# Tuning an antibody Fv against a RelE/ParE family toxin

The target is a type II toxin-antitoxin system RelE/ParE family toxin from Bacteroidota: MSKFALEEIDSIRGKQIFSKLIMDGICLFDEFASKLEEQYKSELDAIGYYMEAVANLQSLPDTKFRELKGGKGDVKEYEFKSRHLRVYVMQQKGGKIIVIGGYKNNQSKDILSFRSIKKQFLDSFKDIKS

The starting antibody Fv is: VH: QVQLVQSGAEVKKPGSSVKVSCKASGGTFRDYSIHWVRQAPGQGLEWMGGIAPDSGRTDYNQRFKGRVTITADESTSTAYMELSSLRSEDTAVYYCARLDFSPVDDETQDYWGQGTLVTVSS VL: DIVMTQTPLSLSVTPGQPASISCRSSQSLRSYSGLNLLHWYLQKPGQSPQLLIYFASDRASGVPDRFSGSGSGTDFTLKISRVEAEDVGVYYCMQDRQNPFTFGQGTKLEIK

Folding the sequences together gives this model.
Amino acid sequence: MSKFALEEIDSIRGKQIFSKLIMDGICLFDEFASKLEEQYKSELDAIGYYMEAVANLQSLPDTKFRELKGGKGDVKEYEFKSRHLRVYVMQQKGGKIIVIGGYKNNQSKDILSFRSIKKQFLDSFKDIKS
Amino acid sequence: QVQLVQSGAEVKKPGSSVKVSCKASGGTFRDYSIHWVRQAPGQGLEWMGGIAPDSGRTDYNQRFKGRVTITADESTSTAYMELSSLRSEDTAVYYCARLDFSPVDDETQDYWGQGTLVTVSS
Amino acid sequence: DIVMTQTPLSLSVTPGQPASISCRSSQSLRSYSGLNLLHWYLQKPGQSPQLLIYFASDRASGVPDRFSGSGSGTDFTLKISRVEAEDVGVYYCMQDRQNPFTFGQGTKLEIK
Repeated sequence: MSKFALEEIDSIRGKQIFSKLIMDGICLFDEFASKLEEQYKSELDAIGYYMEAVANLQSLPDTKFRELKGGKGDVKEYEFKSRHLRVYVMQQKGGKIIVIGGYKNNQSKDILSFRSIKKQFLDSFKDIKS
Repeated sequence: QVQLVQSGAEVKKPGSSVKVSCKASGGTFRDYSIHWVRQAPGQGLEWMGGIAPDSGRTDYNQRFKGRVTITADESTSTAYMELSSLRSEDTAVYYCARLDFSPVDDETQDYWGQGTLVTVSS
Repeated sequence: DIVMTQTPLSLSVTPGQPASISCRSSQSLRSYSGLNLLHWYLQKPGQSPQLLIYFASDRASGVPDRFSGSGSGTDFTLKISRVEAEDVGVYYCMQDRQNPFTFGQGTKLEIK
């Protein structure tokens, strides 16, 4: 049974709060970012710029930010997009939770992983509700 | 090669509305936000709002609350800005712009229309 | 709203001499990713605005390297190492960190 925590991103200032998901003491998004090849670092910076925009309730084209289709349950799923990168987030009351990042060419597997982690996270609230 | 061409100058009475068009050519219209910026005579620039053309989602400067409506028509690659309840202080040049800043090399976009003078007078 | 304050509001410069324009924001423009969400525009007489510098220091396509931007957080500077006649116009800083996007008041550059 995985243990979860949230790390708020205080430097994203806006009407929506962005947090990073910590699973078993590991921030999967930070791990992805730390392993990212040099040639893709500016694309991750672009995605950070899009996160800032969304936190300020700015509307972005689907080429940059969109809701994922085919999700189940009440918690909405989104992706931030660059040419080669995808970052998967889920809706939190008043904000968004960043779960994992990955490459576009691995998207099918990454969406499955994202949804598995989302389910585990939401189930952990059911176990802790007292 | 991207060009934004705006509709012509207009003279309006206080209390009326104006709708300015902005036709894009030479690029992919649906992938880039269109913004509207105005400039009163001898004054600086003021952002009014923007639209994501693929979804029609809009952002507005609250200063214009309830008076500005921005729309887009993908089939004609045209964005529109309508300003209602016109006042004399709305006399300005209205620009549309395709603005998209990126830290990725060669992806930043900066294209402006020629501007549309709207004069509001009694 | 984020207030953008430019100084000076007017410059008169001998051709070939440097020019410097300051822009100060009422709040930090530094994003989570470390980008400074501050951009510089030039509006030449009778023309639409054109982008010179984005993210505080990156030159837009086709902008000569005599234009440079620097600064971070709340304090930013645009420098022109050698002013030329075609540089005449009004310079604006602009932030897009927060709705509404806001511009500085403008700095009018003239040639002596």

The site centres on a target helix carrying Ser42, Glu43, Asp45, Ala46, Tyr49 and Glu52. It is flanked by loop residues Ile9 to Arg13 and Leu57 to Lys64, with Arg83 also in reach.

Nothing here has been measured: the structures and the effects on binding are all model predictions. Binder residues are marked VH or VL, and unmarked residues belong to the target. Numbering is sequential along each chain and follows no antibody scheme.

## 1. VH p.Leu99Ile

VH Leu99, in CDR-H3, has no lasting contact with the target. Following p.Leu99Ile, the Fv is predicted to bind more tightly than the starting design, and this candidate becomes the current lead.

Isoleucine makes no lasting contact either, so the contacts don't explain the gain. Its beta-branched side chain may help support the loop.

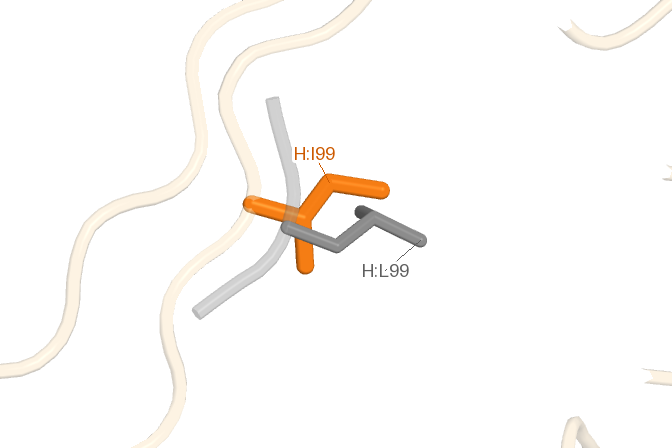
VH p.Leu99Ile, with the old side chain gray and the new one orange; target residues, blue in close-ups, are too distant to appear here. Each close-up shows one of several predicted models, with close polar atoms joined by dashes; the text counts only contacts that most of the models share.

## 2. VH p.Ser33Phe, VH p.Arg57Lys and VL p.Asn36Gln

VH Ser33 grazes Ser59 and Pro61, VH Arg57 hydrogen-bonds to the Leu60 backbone, and VL Asn36 has no regular target partner. Together the substitutions appear to improve modelled binding, and all three are kept.

VH Phe33 in CDR-H1 now rests against Ser59, VH Lys57 only brushes it, and VL Gln36 stays uninvolved. Packing by the larger ring may outweigh the lost hydrogen bond, but no substitution is tested separately.

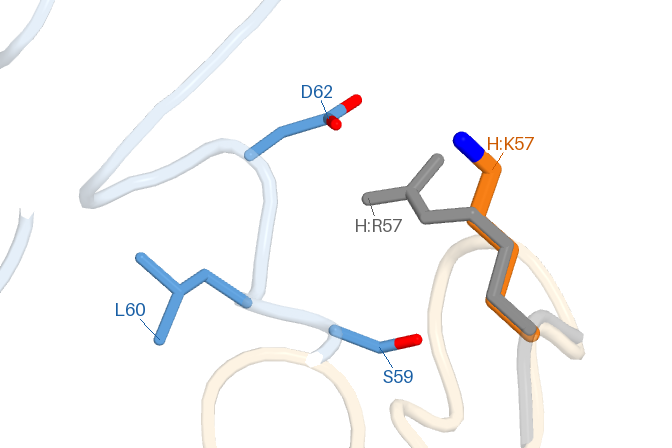
VH p.Arg57Lys with target Ser59, Leu60 and Asp62.

## 3. VH p.Phe101Leu

VH Phe101 in CDR-H3 lies against Tyr49. With leucine there, predicted affinity roughly matches the current lead, which is retained.

Leucine hardly reaches Tyr49, suggesting that close aromatic packing from this position is dispensable.

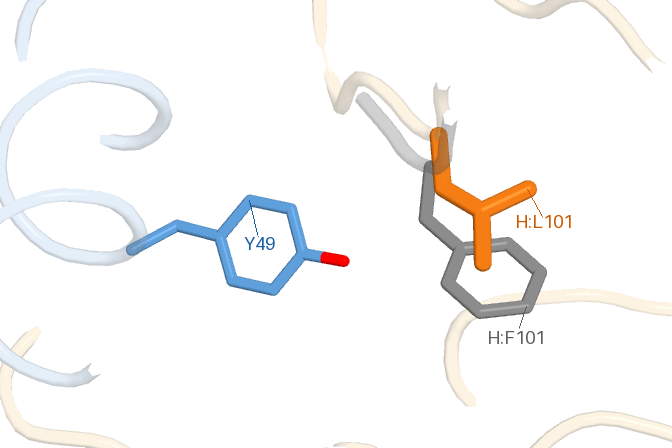
VH p.Phe101Leu with target Tyr49.

## 4. VH p.Thr58His

VH Thr58 in CDR-H2 just skims Ser59. Computed affinity following p.Thr58His is about level with the current lead, so threonine stays.

Histidine's contact is equally faint. Nearby, VH Ala52 meets Pro61, while VH Lys57 gains a hydrogen bond to the Leu60 backbone and a salt bridge with Asp62. These additions bring no clear benefit, perhaps because the polar groups must shed water to pair up.

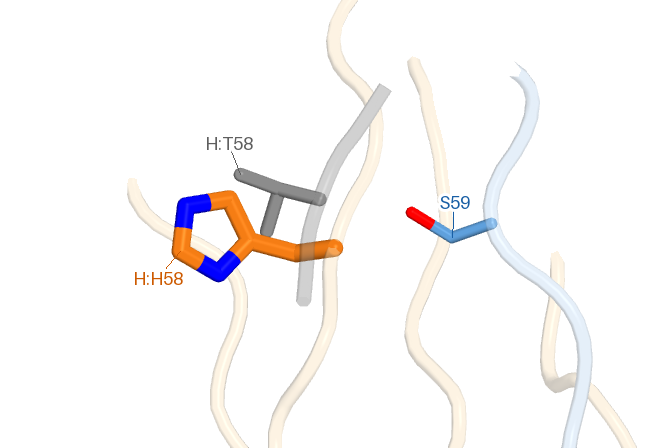
VH p.Thr58His with target Ser59.

## 5. VH p.Lys57Arg, VL p.Tyr32Gln and VL p.Asp96Asn

VH Lys57 brushes Ser59. VL Tyr32 covers Ile9 and Ile12 and makes a backbone hydrogen bond to Glu52, while VL Asp96 touches and hydrogen-bonds to Tyr49. If these substitutions are applied, predicted binding goes down sharply, and none is kept.

VH Arg57 recovers its Leu60 bond and pairs with Asp62. VL Gln32 keeps the backbone bond and contacts Ser11 and Ile12, and VL Asn96 bonds to Tyr49 and, through backbone, Gln58. However, Tyr49 loses packing from VL position 96 and VH Phe101, VL Phe101 leaves Gln58, and VL Ser33 loses its bond to Asp45. The polar gains probably cannot replace that packing, though the responsible substitution is unclear.

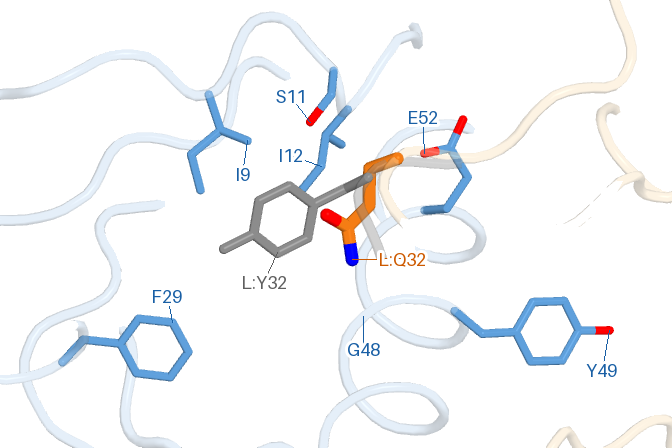
VL p.Tyr32Gln among target residues including Ile9, Ser11, Ile12 and Glu52.

## 6. VH p.Pro103Ala

VH Pro103 in CDR-H3 sits on the helix at Asp45 and Ala46. Alanine here is expected to lower affinity greatly, so the current lead stands.

Alanine has no stable contact, and VH Val104 leaves Ser42. VH Asp105 gains a salt bridge with Arg83 but approaches the like-charged Glu43. Proline's ring probably both fits the helix surface and restricts the loop to a suitable shape.

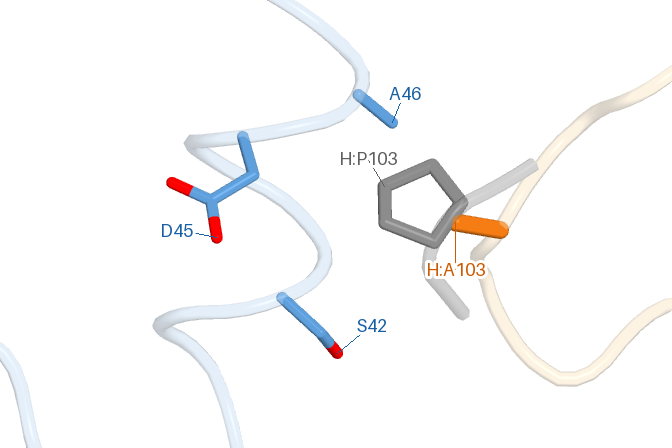
VH p.Pro103Ala with target Ser42, Asp45 and Ala46.

## 7. VH p.Asp54Lys, VL p.Ser31Phe and VL p.Phe55Glu

VH Asp54 in CDR-H2 contacts Pro61 and hydrogen-bonds to the backbone of Asp62, despite their shared charge. VL Ser31 meets Glu52, and VL Phe55 in CDR-L2 lies against Tyr49. Following these substitutions, the Fv is predicted to bind far less tightly, and the candidate is dropped.

The complex cannot be modelled reliably, so the new contacts are unknown. Plausible causes include losing a hydrogen-bond acceptor, crowding Glu52 and placing a charge against Tyr49's ring.

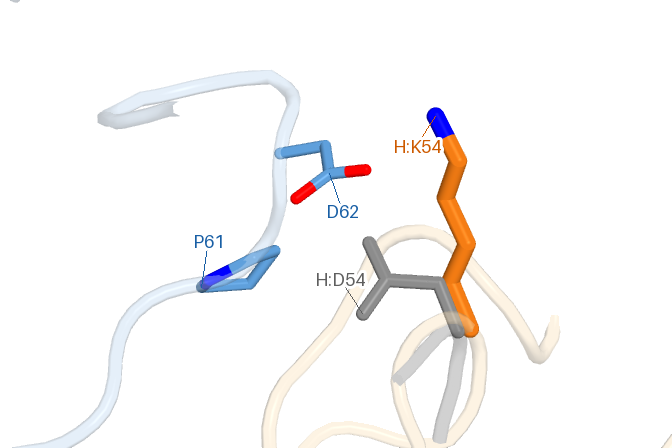
VH p.Asp54Lys laid onto the earlier design's pose, with target Pro61 and Asp62.

## 8. VL p.Ser33Glu and VL p.Leu37His

In CDR-L1, VL Ser33 touches Asp45 and hydrogen-bonds to its backbone, while VL Leu37 rests on Tyr49. This pair of substitutions appears to impair modelled binding severely and is discarded.

No dependable binding arrangement emerges. Glutamate may be too long and too negative beside Asp45, and histidine may be a poorer nonpolar partner for Tyr49; either could be responsible.

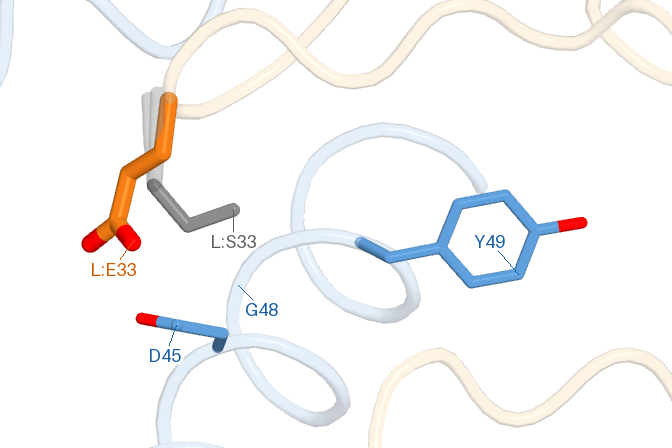
VL p.Ser33Glu with target Asp45, Gly48 and Tyr49.

## 9. VL p.Arg30Tyr and VL p.Asn99Tyr

VL Arg30 in CDR-L1 has no persistent contact, and VL Asn99 in CDR-L3 only grazes Gln58. For the double tyrosine candidate, predicted affinity is increased, making it the current lead.

VL Tyr30 forms a backbone hydrogen bond with Arg13, and VL Tyr99 lies against Gln58. VL Arg97 gains packing with Glu52, while VH Asp59 loses it with Gln58. Removing a positive charge near Arg13 and offering Gln58 a broad ring could both help, but their shares cannot be separated.

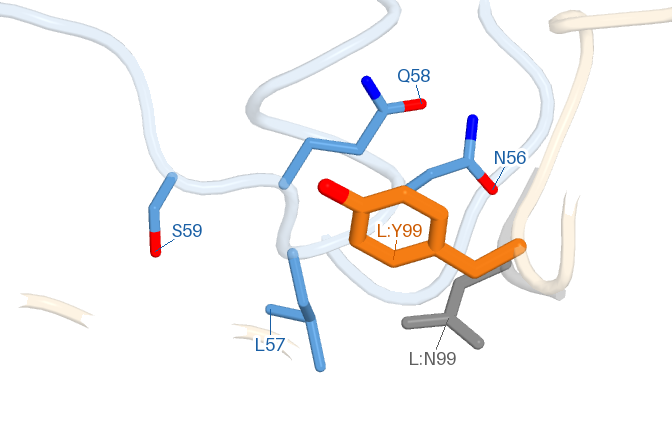
VL p.Asn99Tyr with target Asn56, Leu57, Gln58 and Ser59.

## 10. VH p.Asp59Asn

VH Asp59 in CDR-H2 sits against Ser59, hydrogen-bonding to its backbone and side chain. Computed affinity following p.Asp59Asn decreases steeply relative to the current lead, so aspartate stays.

Asparagine retains these interactions, adds a bond to the Leu57 backbone and contacts Gln58, so the contacts don't account for the loss. One possibility is that a charged carboxylate accepts stronger hydrogen bonds from Ser59 than a neutral amide does.

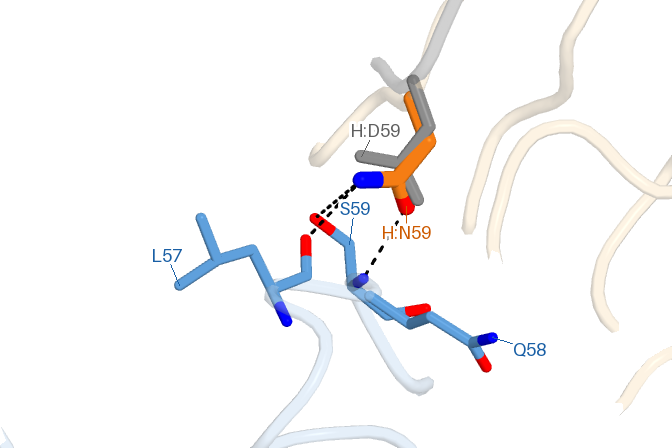
VH p.Asp59Asn with target Leu57, Gln58 and Ser59.

## 11. VL p.Ser31Ala

In the current lead, VL Ser31 makes only glancing contact with Glu52. If p.Ser31Ala is applied, predicted binding stays about flat, and serine is retained.

Alanine fits more closely against Glu52. The hydroxyl seems unnecessary, with either small side chain serving.

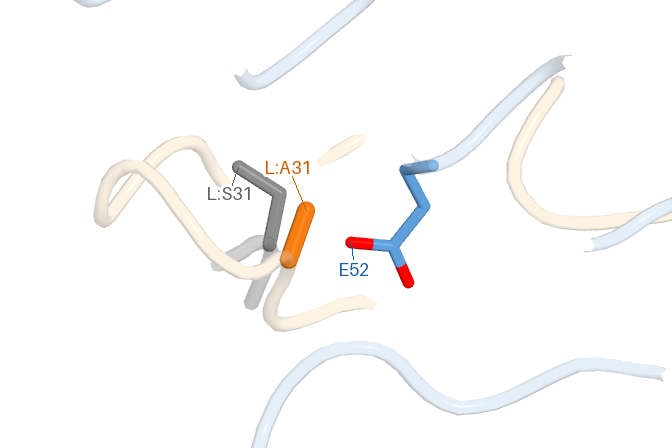
VL p.Ser31Ala with target Glu52.

## 12. VH p.Phe101Ile and VL p.Asp96Leu

Both original residues lie against Tyr49, and VL Asp96 in CDR-L3 also hydrogen-bonds to it. These substitutions are expected to lower affinity drastically and are not carried forward.

The Fv's placement becomes uncertain. Since VH position 101 tolerates leucine in candidate 3, suspicion falls on VL Leu96, whose side chain cannot hydrogen-bond. Isoleucine is shaped differently from leucine, however, so it may contribute too.

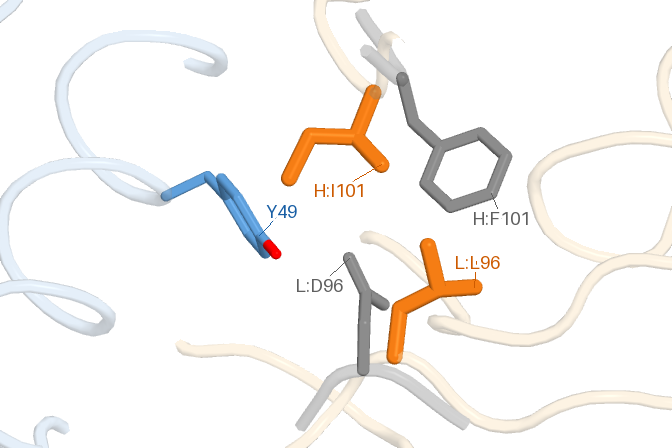
VL p.Asp96Leu and VH p.Phe101Ile with target Tyr49.

## 13. VH p.Asp54Glu and VH p.Pro103Gln

VH Asp54 contacts Pro61 and Asp62, bonding to the latter's backbone, while VH Pro103 covers Asp45 and Ala46. Following both substitutions, the Fv is predicted to bind much less tightly, and the current lead stands.

The modelled complex is too uncertain to show new contacts. Glutamate keeps the charge but may overshoot the backbone bond, although candidate 6 suggests that losing proline could be enough.

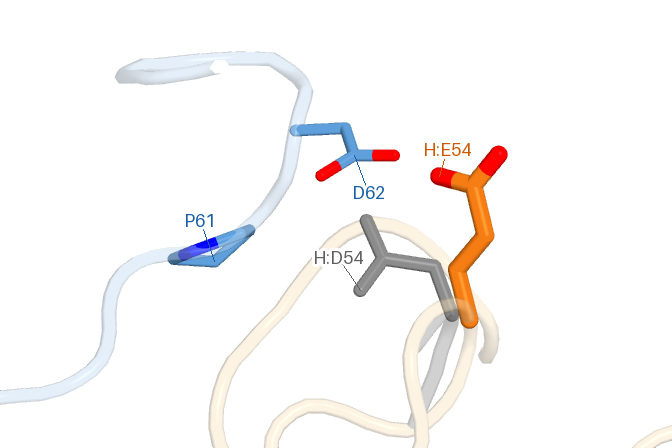
VH p.Asp54Glu with target Pro61 and Asp62.

## 14. VH p.Pro103Met

Here a long, flexible, nonpolar side chain replaces the VH proline over Asp45 and Ala46. The substitution appears to impair computed binding heavily, so proline stays.

Methionine finds no steady partner. VH Val104 loses Ser42 and Glu43, and VL Ser33 no longer rests on Asp45. New contacts, including VH Ser102 with Tyr50 and VH Asp105 with Arg83, do not compensate. Taken with the alanine result, this points to proline's shape and rigidity mattering more than hydrophobicity alone.

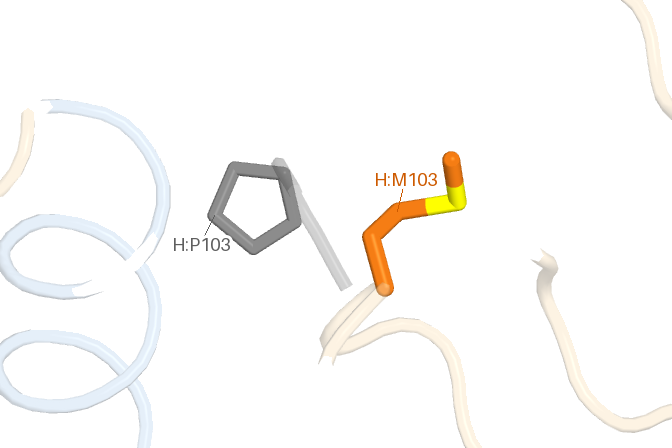
VH p.Pro103Met, with the old binder laid onto the new pose and no target residue near enough to draw.

## 15. VH p.Tyr32Gln, VH p.Lys57His and VL p.Arg97Lys

VH Tyr32 skims Pro61, and VH Lys57 skims Ser59. VL Arg97 in CDR-L3 lies against Arg13 and Glu52, bonding to the former's backbone and forming a salt bridge with the latter. For this candidate, predicted affinity is decreased relative to the current lead, which remains in place.

Both VH replacements stay marginal. VL Lys97 loses arginine's contacts and makes only a backbone hydrogen bond to Asn56. That is the likeliest cause, though not isolated: lysine keeps the charge but lacks the flat guanidinium group that can engage several partners.

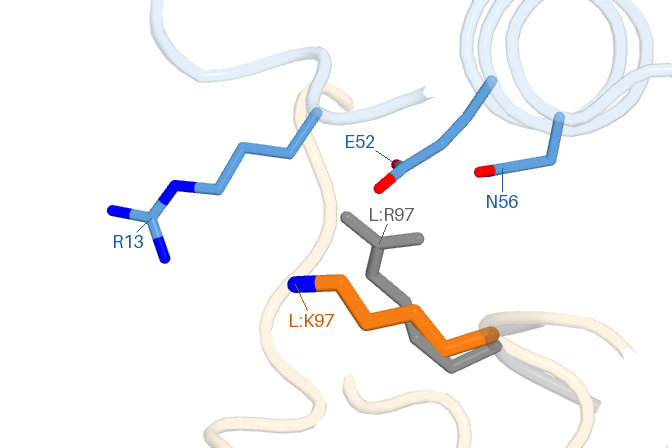
VL p.Arg97Lys with target Arg13, Glu52 and Asn56.

## 16. VH p.Asp54Arg, VH p.Pro103Ala and VL p.Tyr32Gln

VH Asp54 engages Pro61 and Asp62, and VH Pro103 covers Asp45 and Ala46. VL Tyr32 nestles among Ile9, Ser11, Ile12, Gly48 and Met51, with a backbone bond to Glu52. Modelled affinity following these substitutions falls far below that of the current lead, and all are dropped.

There is no trustworthy structure to inspect. Glutamine probably fills the largely nonpolar patch less well than tyrosine, but the proline substitution could explain the decline unaided.

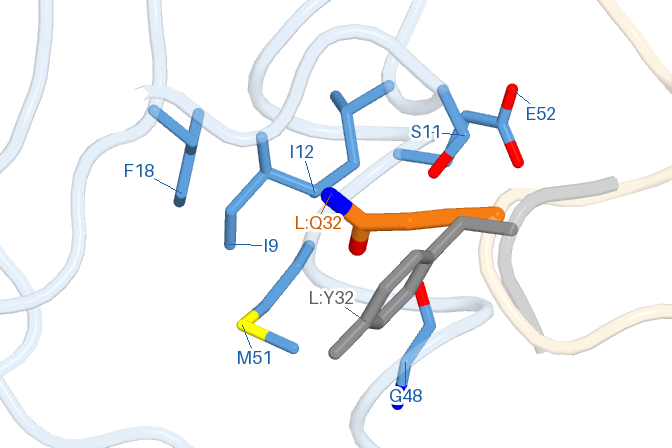
VL p.Tyr32Gln laid onto the earlier design's pose, with target residues including Ile9, Ile12, Gly48 and Met51.

## 17. VH p.Asp54Arg and VH p.Pro103Ala

This candidate keeps VL Tyr32 while again replacing the VH aspartate at Pro61 and Asp62 and the VH proline at Asp45 and Ala46. If just this pair is applied, predicted binding goes down sharply, and neither is kept.

Placement is again unreliable, so the loss does not require the VL substitution. Alanine alone still gives an interpretable complex in candidate 6, hinting that arginine adds harm despite the nearby negative Asp62. That comparison involves an earlier lead, however.

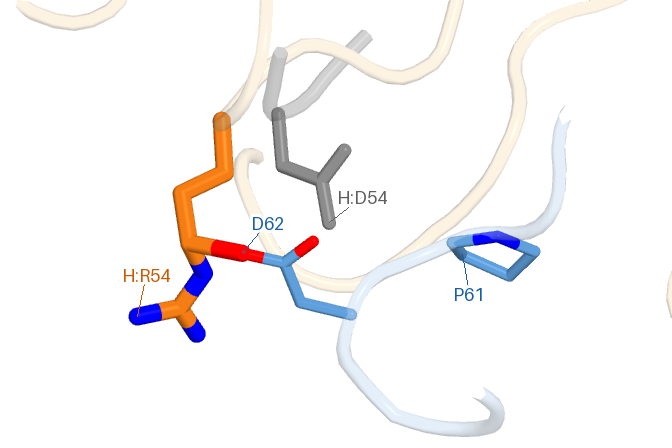
VH p.Asp54Arg with target Pro61 and Asp62.

## The resulting design and what the target wants

Candidate 9 is the best overall, with a confidently modelled interface and far stronger predicted binding than the start. It carries p.Ser33Phe, p.Arg57Lys and p.Leu99Ile in VH, and p.Arg30Tyr, p.Asn36Gln and p.Asn99Tyr in VL.

Its sequence is: VH: QVQLVQSGAEVKKPGSSVKVSCKASGGTFRDYFIHWVRQAPGQGLEWMGGIAPDSGKTDYNQRFKGRVTITADESTSTAYMELSSLRSEDTAVYYCARIDFSPVDDETQDYWGQGTLVTVSS VL: DIVMTQTPLSLSVTPGQPASISCRSSQSLYSYSGLQLLHWYLQKPGQSPQLLIYFASDRASGVPDRFSGSGSGTDFTLKISRVEAEDVGVYYCMQDRQYPFTFGQGTKLEIK

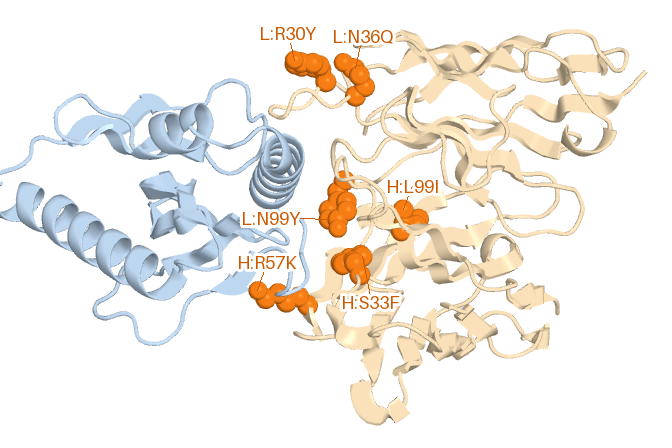
The whole final complex, with the target pale blue, the binder pale orange and side chains that differ from the start as orange spheres.

Along the helix, the predictions favor a rigid proline at VH 103 over Asp45 and Ala46. Tyr49 appears to want nonpolar neighbours such as VL Leu37 and VL Phe55, plus a hydrogen-bond partner in VL Asp96. On the flanks, they favor a carboxylate at VH 59 facing Ser59, an aromatic ring at VL 32 by Ile9 and Ile12, and arginine at VL 97 between Arg13 and Glu52. Of these, only VH Pro103 and VH Asp59 are supported by single substitutions.

The predicted gains come from changes largely at weakly engaged positions: isoleucine at VH 99, and combinations that put aromatics at VH 33, VL 30 and VL 99. Leucine at VH 101, histidine at VH 58 and alanine at VL 31 are tolerated. The grouped results caution against acidic replacements at VL 33 or VL 55, and against reversing the charge of VH Asp54 merely because Asp62 is close. Above all, the predictions argue against replacing VH Pro103 or neutralizing VH Asp59, even when the modelled complex gains other contacts.